Target, a DUF7793 domain-containing protein: MKKQSFKYITIWTNDEHPDVLFSAYASKLEITLDIAHELIRSRLEFCDGKPMYVLIDFTNVKSVTKEARDYMNSPDGGLKGVLGGAFLSANVVATLFINLFLKVSPPVVPAKFFTNRVDALVWLQKIRIEKLEFA

Starting nanobody, numbered sequentially along the chain: QVQLQESGGGLVQSGGSLRLSCAASRNISDFIEMGWYRQAPGNQRELVASILGDDFLRYVDSVKGRFTISRDIAENTVYLQMNSLNPEDTAVYYCKGVTLEGYEPIPYWGKGTQVTVSS

Modelled complex:
């Protein structure tokens, strides 16, 4: 297990799921563009640029600006080095809206929001297994 | 803490059937994964079958079509139905369950049950 706390995010791995980055954002975080850049820099530093599946706990995030969201969803920005992403949110309604939006405007990598960490991890492992079987 | 207890192993002739049971001390709907592994002497422990979440099933190729994994949530039990057994299936079979403590996946193993298939 490797774990590191950065300014806005804590990131870790465990031996049971070695190709998954687990992460949780700082409490009451308001993600601006500058903070989004720091979040992505922190993740890329942690994994030494190696592509990974990510599980990100958004529960503590208070807000995300439009510019930060756009950067975090961009292939050369927030999605750099991401094979697939599962995102935890406390808000069931927002999760349903975001997932509907992702279906009609899919990102370049598989991505989905969940309110349950078990469901998120199960989904992430399912897409990983399916990729290996067709690779 | 989680305890897993296997039963149903034993000696069976080639072509026979056995059903393994794994009773959990915790609600099995709390596991992100449950499954069966086996280890023959001199070999590494290998996956036989697993259930990921509620319904995503995996089998090693050598048992596909012969073995079936299932669970009964009311009984807190996972099963492995093993049909058309052959001597190469001889091994100690282990139940594995993975829980999620916070964001930490925690594996638990049973003590194993011996399956011996005579020719």
């Amino acid at each position: 297990m490797k774990k590191q706390s950065f300014k806005y995010i804590t990131i870790w791995t465990n031996d049971e799921h070695p190709d998954v980055l687990f992460s949780a954002y700082a409490s009451k975080l308001e993600i601006t563009l500058d903070i989004a850049h720091e979040l992505i820099r922190s993740r890329l530093e942690f994994c030494d640029g190696k592509p990974m599946y990510v599980l990100i706990d958004f529960t503590n995030v208070k807000s995300v600006t439009k510019e930060a969201r756009d950067y975090m969803n961009s292939p050369d920005g927030g999605l750099k080095g991401v094979l697939g992403g599962a995102f935890l949110s406390a808000n069931v309604v927002a999760t349903l809206f975001i997932n509907l939006f992702l279906k009609v405007s899919p990102p370049v990598v598989p991505a989905k929001f969940f309110t349950n960490r078990v469901d998120a991890l199960v989904w992430l492992q399912k897409i990983r297994i399916e990729k290996l079987e067709f690779a | 803490q989680v305890q897993l207890q296997e039963s149903g192993g034993g000696l069976v002739q080639s072509g026979g059937s056995l059903r393994l049971s794994c009773a959990a001390s915790r609600n099995i709907s709390d596991f992100i994964e449950m499954g069966w592994y086996r280890q023959a002497p001199g070999n590494q422990r290998e996956l036989v079958a697993s259930i990921l979440g509620d319904d995503f099933l995996r089998y090693v190729d050598s048992v596909k079509g012969r073995f079936t994994i299932s669970r009964d949530i009311a009984e807190n039990t996972v099963y492995l139905q093993m049909n058309s057994l052959n001597p190469e299936d001889t091994a100690v079979y282990y139940c594995k369950g993975v829980t999620l403590e916070g964001y930490e996946p925690i594996p638990y193993w049973g003590k194993g049950t011996q399956v011996t298939v005579s020719s």

All structures and binding effects here were computed rather than measured, and may be mistaken.

Step 1 introduced L52W and Y103V into the binder, and according to the structural model the pair greatly decreased binding. L52 in CDR2 had rested against the target's helical residues V122, Q125 and K126. Y103 in CDR3 had contacted target W12, L55, D57, L88 and R117, with a hydrogen bond to D57. The variant could not be placed reliably on the target. Crowding by tryptophan, loss of the tyrosine ring or both may have been responsible. The starting design remained the incumbent.

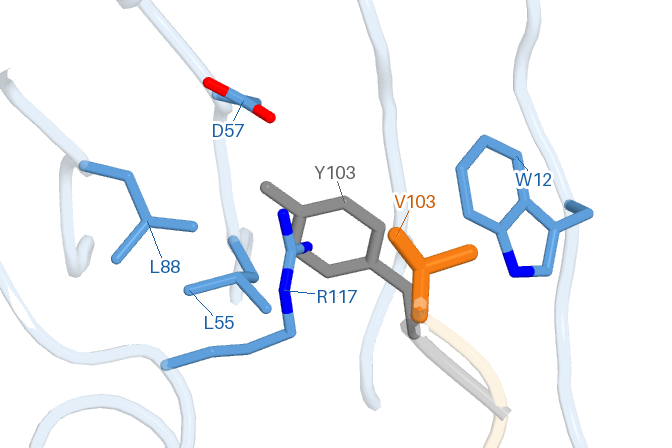
Y103V with target W12, L55, D57, L88 and R117, showing the old side chain in gray, the new one in orange and target residues in blue. Each close-up shows one of several predicted models, with close polar atoms joined by dashes; some don't hold up in repeat predictions, and the text doesn't count them.

Step 2 compared P105V in CDR3 with the incumbent, and the computed outcome was positive for binding. Valine touched the same target residues as proline: N14, E16, H17 and F22. Elsewhere, binder Y103 gained a backbone hydrogen bond to target W12, and binder E33 no longer sat near the like charge of target E16. Removing proline's backbone constraint may have let the loop settle more comfortably. P105V was carried forward.

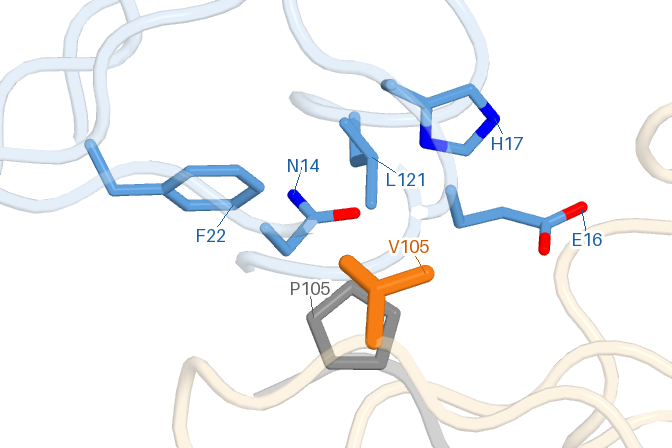
P105V with target N14, E16, H17, F22 and L121.

In step 3, the V105L variant was predicted to bind about as well as the incumbent. Leucine kept valine's contacts, reached target L121 and made a backbone hydrogen bond to target N14. The site apparently had room for a longer aliphatic side chain, but the added contacts brought no net benefit. V105 stayed.

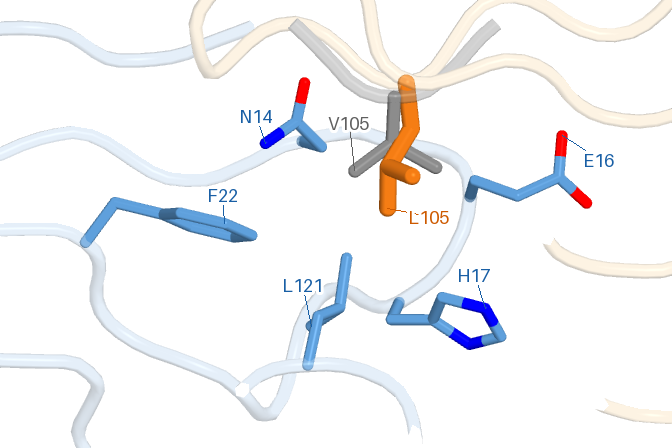
V105L with target N14, E16, H17, F22 and L121.

Step 4 changed the binder by L100F in CDR3, and what followed was an enhancement of predicted binding. Leucine had lain against target R117, V118 and L121, and phenylalanine kept these while also reaching F22. The larger ring plausibly covered more of this mostly nonpolar patch spanning helix and strand. Binder E104 also gained contact with target M1, whereas binder Y103 lost its hydrogen bond to target D57 and its packing against D57 and R117. L100F joined the incumbent.

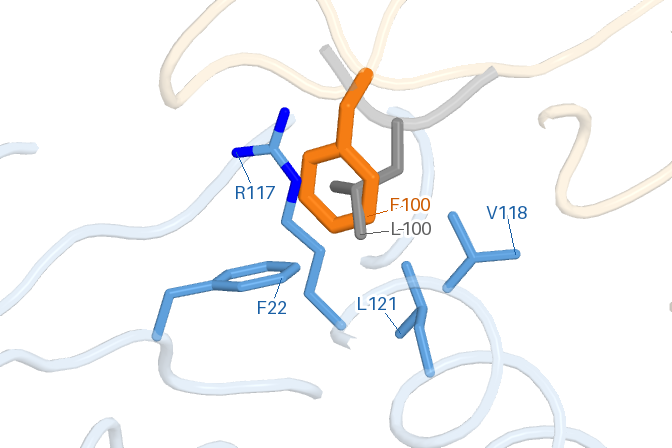
L100F with target F22, R117, V118 and L121.

In step 5, the F100V variant bound the target worse, going by the prediction. Valine only grazed target V118 and L121 and no longer reached F22 or R117, which suggested that a nonpolar side chain also needed sufficient size here. Binder Y103 regained contact with target R117, but a salt bridge from binder D55 to target K126 disappeared, as did the contact of binder E104 with target M1. F100 was retained.

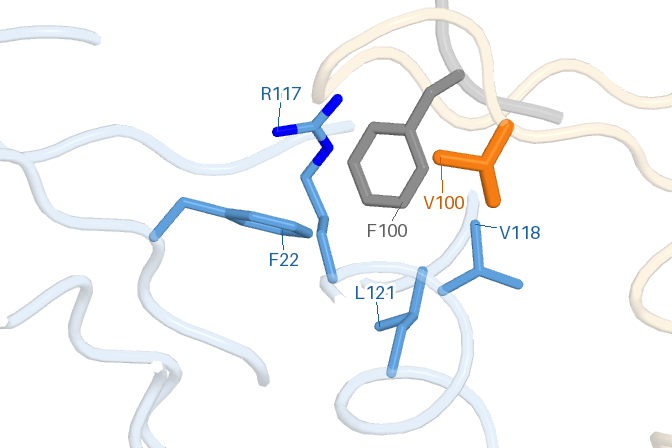
F100V with target F22, R117, V118 and L121.

In step 6, the F56D variant showed much poorer modelled binding. This CDR2 phenylalanine had leaned on target K126 and I129, while aspartate merely brushed K126. An acid near a lysine can look attractive, but no salt bridge formed, and the ring had probably been using the lysine's hydrocarbon stem as a packing surface. CDR3 contacts shifted too, including loss of the backbone hydrogen bond from binder G102 to target R117. The mutation was dropped.

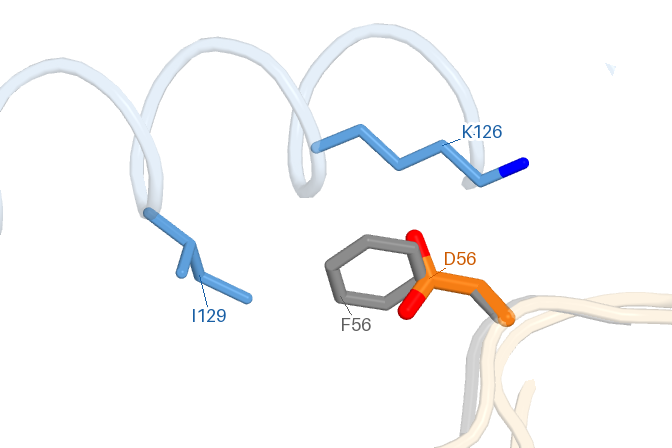
F56D with target K126 and I129.

Step 7 combined V98K and Y103Q in CDR3, and according to the structural model they increased binding. Valine had simply touched target E16, whereas lysine kept that contact and added a salt bridge to E16 and a hydrogen bond to H17. Glutamine stayed against target W12, without the backbone hydrogen bond that tyrosine had made. Binder I32 traded target V122 for V118. The new charge pair offered a plausible explanation, although neither mutation was tested alone. Both were carried forward.

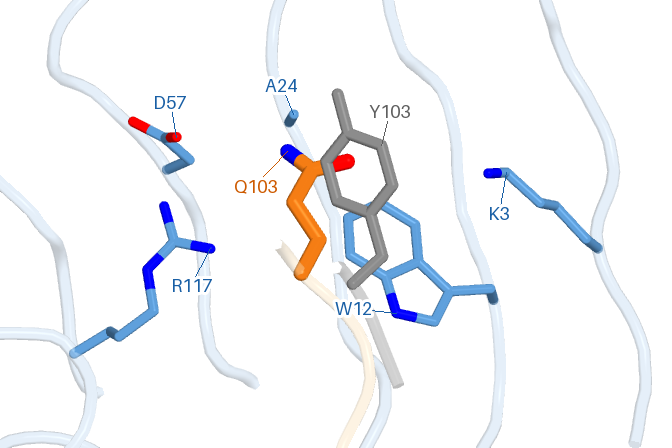
Y103Q with target K3, W12, A24, D57 and R117.

Step 8 compared R58K plus F100Y with the incumbent, and the computed outcome was negative for binding. R58 in CDR2 had packed against target I129, which lysine scarcely reached. Tyrosine kept target R117, V118 and L121 but lost F22, and binder V105 lost its packing against target N14. The added hydroxyl may have suited the nonpolar patch poorly, or the smaller lysine may have covered too little surface, but the effects could not be separated. Neither mutation was kept.

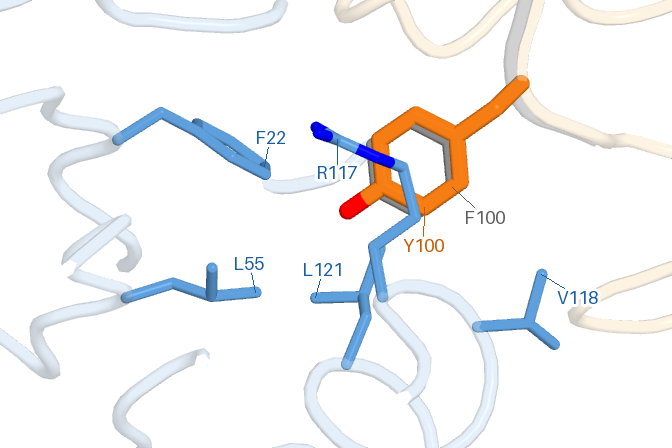
F100Y with target F22, L55, R117, V118 and L121.

In step 9, the G102R variant was predicted to bind far less avidly than the incumbent. This CDR3 glycine had made only glancing contact with target R117. Arginine found no stable partner, and the salt bridge between binder D55 and target K126 was lost. So little direct contact hardly explained so large a drop. Glycine may have permitted a necessary loop shape, or a positive charge may have been unwelcome near target R117. G102 stayed.

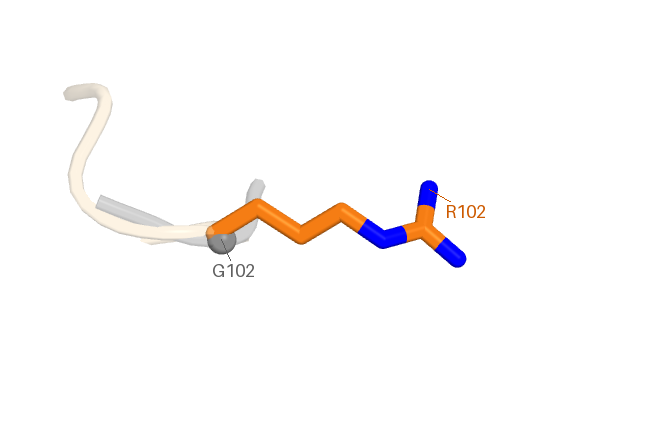
G102R, with no target residue close enough to be drawn.

Step 10 changed the binder by K98R and F100Q, and what followed was a severe impairment of predicted binding. K98 had engaged target E16 and H17, and F100 had covered target F22, R117, V118 and L121. No dependable binding arrangement emerged, so new contacts could not be read. Arginine preserved the charge while glutamine removed an aromatic surface, making F100Q the more natural suspect, though the step did not isolate it. The incumbent stood.

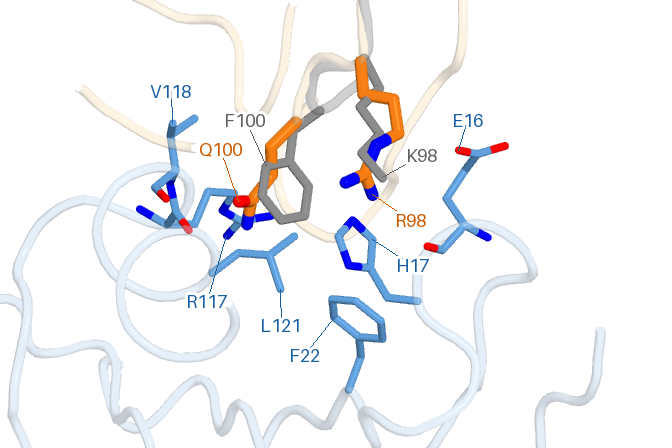
F100Q and K98R laid onto the earlier design's pose, with target E16, H17, F22, R117, V118 and L121.

In step 11, the F100N variant bound the target far worse, going by the prediction. Asparagine hydrogen-bonded to target R117 and touched R117 and L121, but gave up F22 and V118. Among other shifts, binder R58 gained a salt bridge to target E133, while binder D55 lost its bridge to target K126. New polar bonds apparently could not make up for the nonpolar surface buried by the ring. F100 was retained.

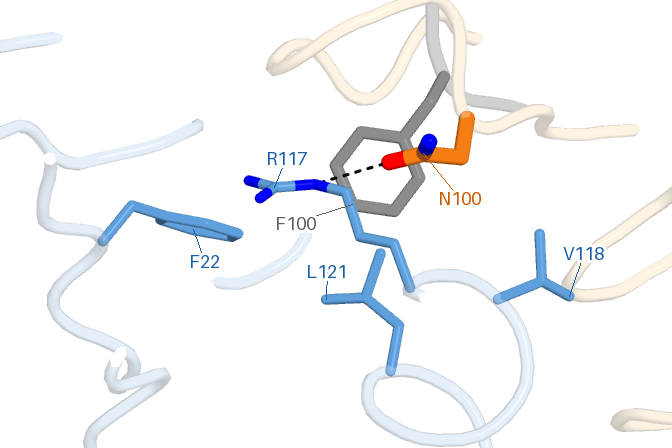
F100N with target F22, R117, V118 and L121.

In step 12, the G53S variant showed much poorer modelled binding. The CDR2 glycine had lain just within reach of target V122. With serine, the binder adopted a different pose, in which S53 made a backbone hydrogen bond to target N14. Even a small side chain may have been incompatible with the original fit or loop shape, and the new bond belonged to a less favorable arrangement overall. The mutation was dropped.

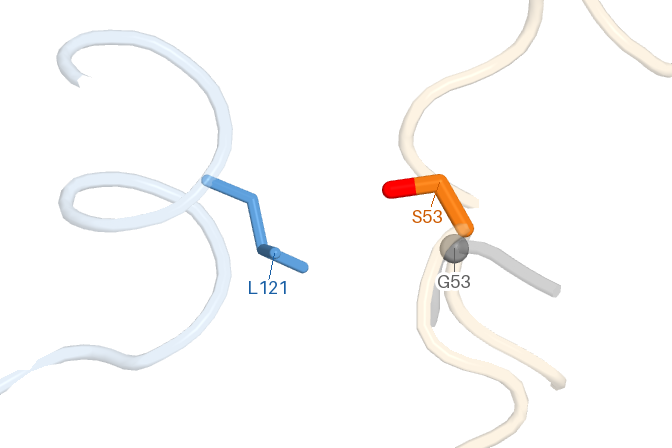
G53S with target L121, the old binder laid onto the new pose.

Step 13 introduced Q103I, and according to the structural model it left binding essentially unaffected. Both side chains rested on target W12. The variant added a backbone hydrogen bond from I103 to that tryptophan, while binder V105 lost contact with target F22. These changes may have offset each other, and the position seemed to accept either a polar or a nonpolar side chain. Q103 stayed.

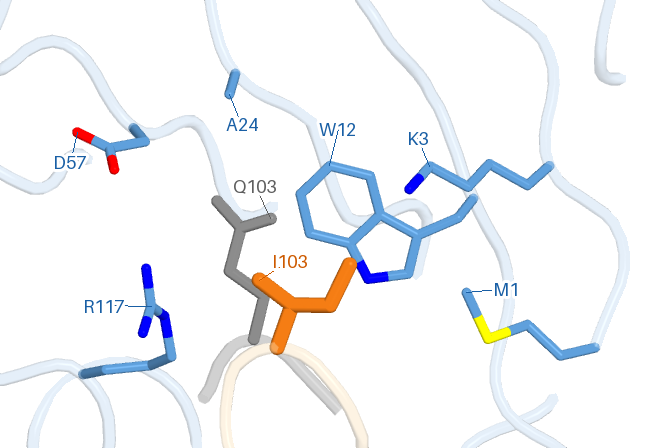
Q103I with target M1, K3, W12, A24, D57 and R117.

Step 14 compared K98T plus P107I, both in CDR3, with the incumbent, and the computed outcome was negative for binding. Both positions still touched target E16, but threonine made neither the salt bridge to E16 nor the hydrogen bond to H17. Binder E33 again lay near that acidic residue, and binder V105 lost its contact with it and a backbone hydrogen bond to target N14. A new salt bridge from binder E104 to target K3 did not compensate. Poorer charge matching was a reasonable inference, although P107I could have contributed. Neither mutation was kept.

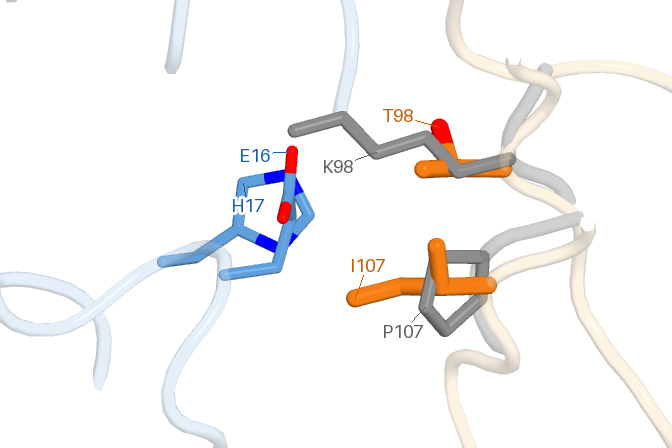
K98T and P107I with target E16 and H17.

In step 15, the L52P variant was predicted to bind far less avidly than the incumbent. Leucine had sat against target V122, Q125 and K126, and with proline the binder had no trustworthy placement. Proline is shorter, restricts the backbone and lacks an amide hydrogen, so it may have both removed packing and distorted CDR2. L52 stayed.

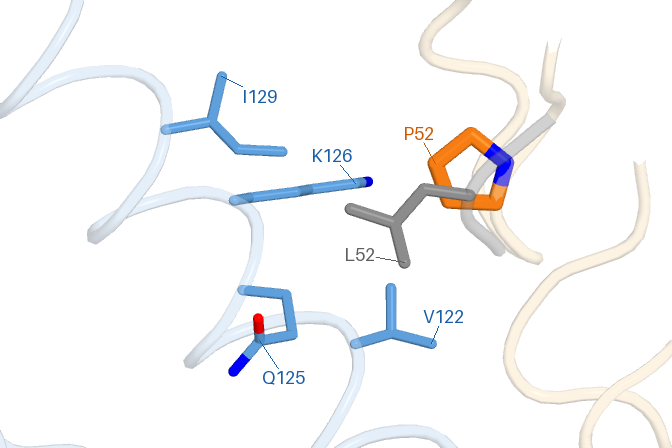
L52P laid onto the earlier design's pose, with target V122, Q125, K126 and I129.

The best design carried V98K, L100F, Y103Q and P105V. It was predicted to bind far better than the starting nanobody, with a confidently modelled interface.

Final sequence: QVQLQESGGGLVQSGGSLRLSCAASRNISDFIEMGWYRQAPGNQRELVASILGDDFLRYVDSVKGRFTISRDIAENTVYLQMNSLNPEDTAVYYCKGKTFEGQEVIPYWGKGTQVTVSS

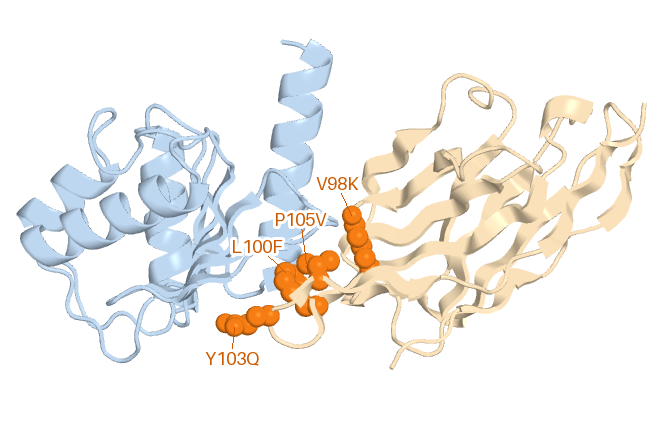
The final complex, with the target in pale blue, the binder in pale orange and the side chains that differ from the start as orange spheres.

Overall, the predictions favored broad, mostly nonpolar coverage of the target's helical surface from R117 to I129. At binder position 100, phenylalanine did best, linking that surface to target F22. Leucine and valine did worse, and asparagine far worse. Binder I32, L52, F56 and R58 covered more of the helical surface, with D55 adding a salt bridge to target K126.

At the target loop around E16, the favored design supplied positive charge through binder K96 and K98, although K98 was never varied alone. Beside that loop, binder position 105 did better with valine than with proline, and leucine served about as well as valine. Binder position 103, against target W12, accepted glutamine or isoleucine.

The predictions argued against an acid at binder position 56, proline at 52, small or polar side chains at 100, and the replacements tried for glycines 53 and 102. An extra hydrogen bond or salt bridge was not in itself a sign of better predicted binding, especially when existing packing was lost.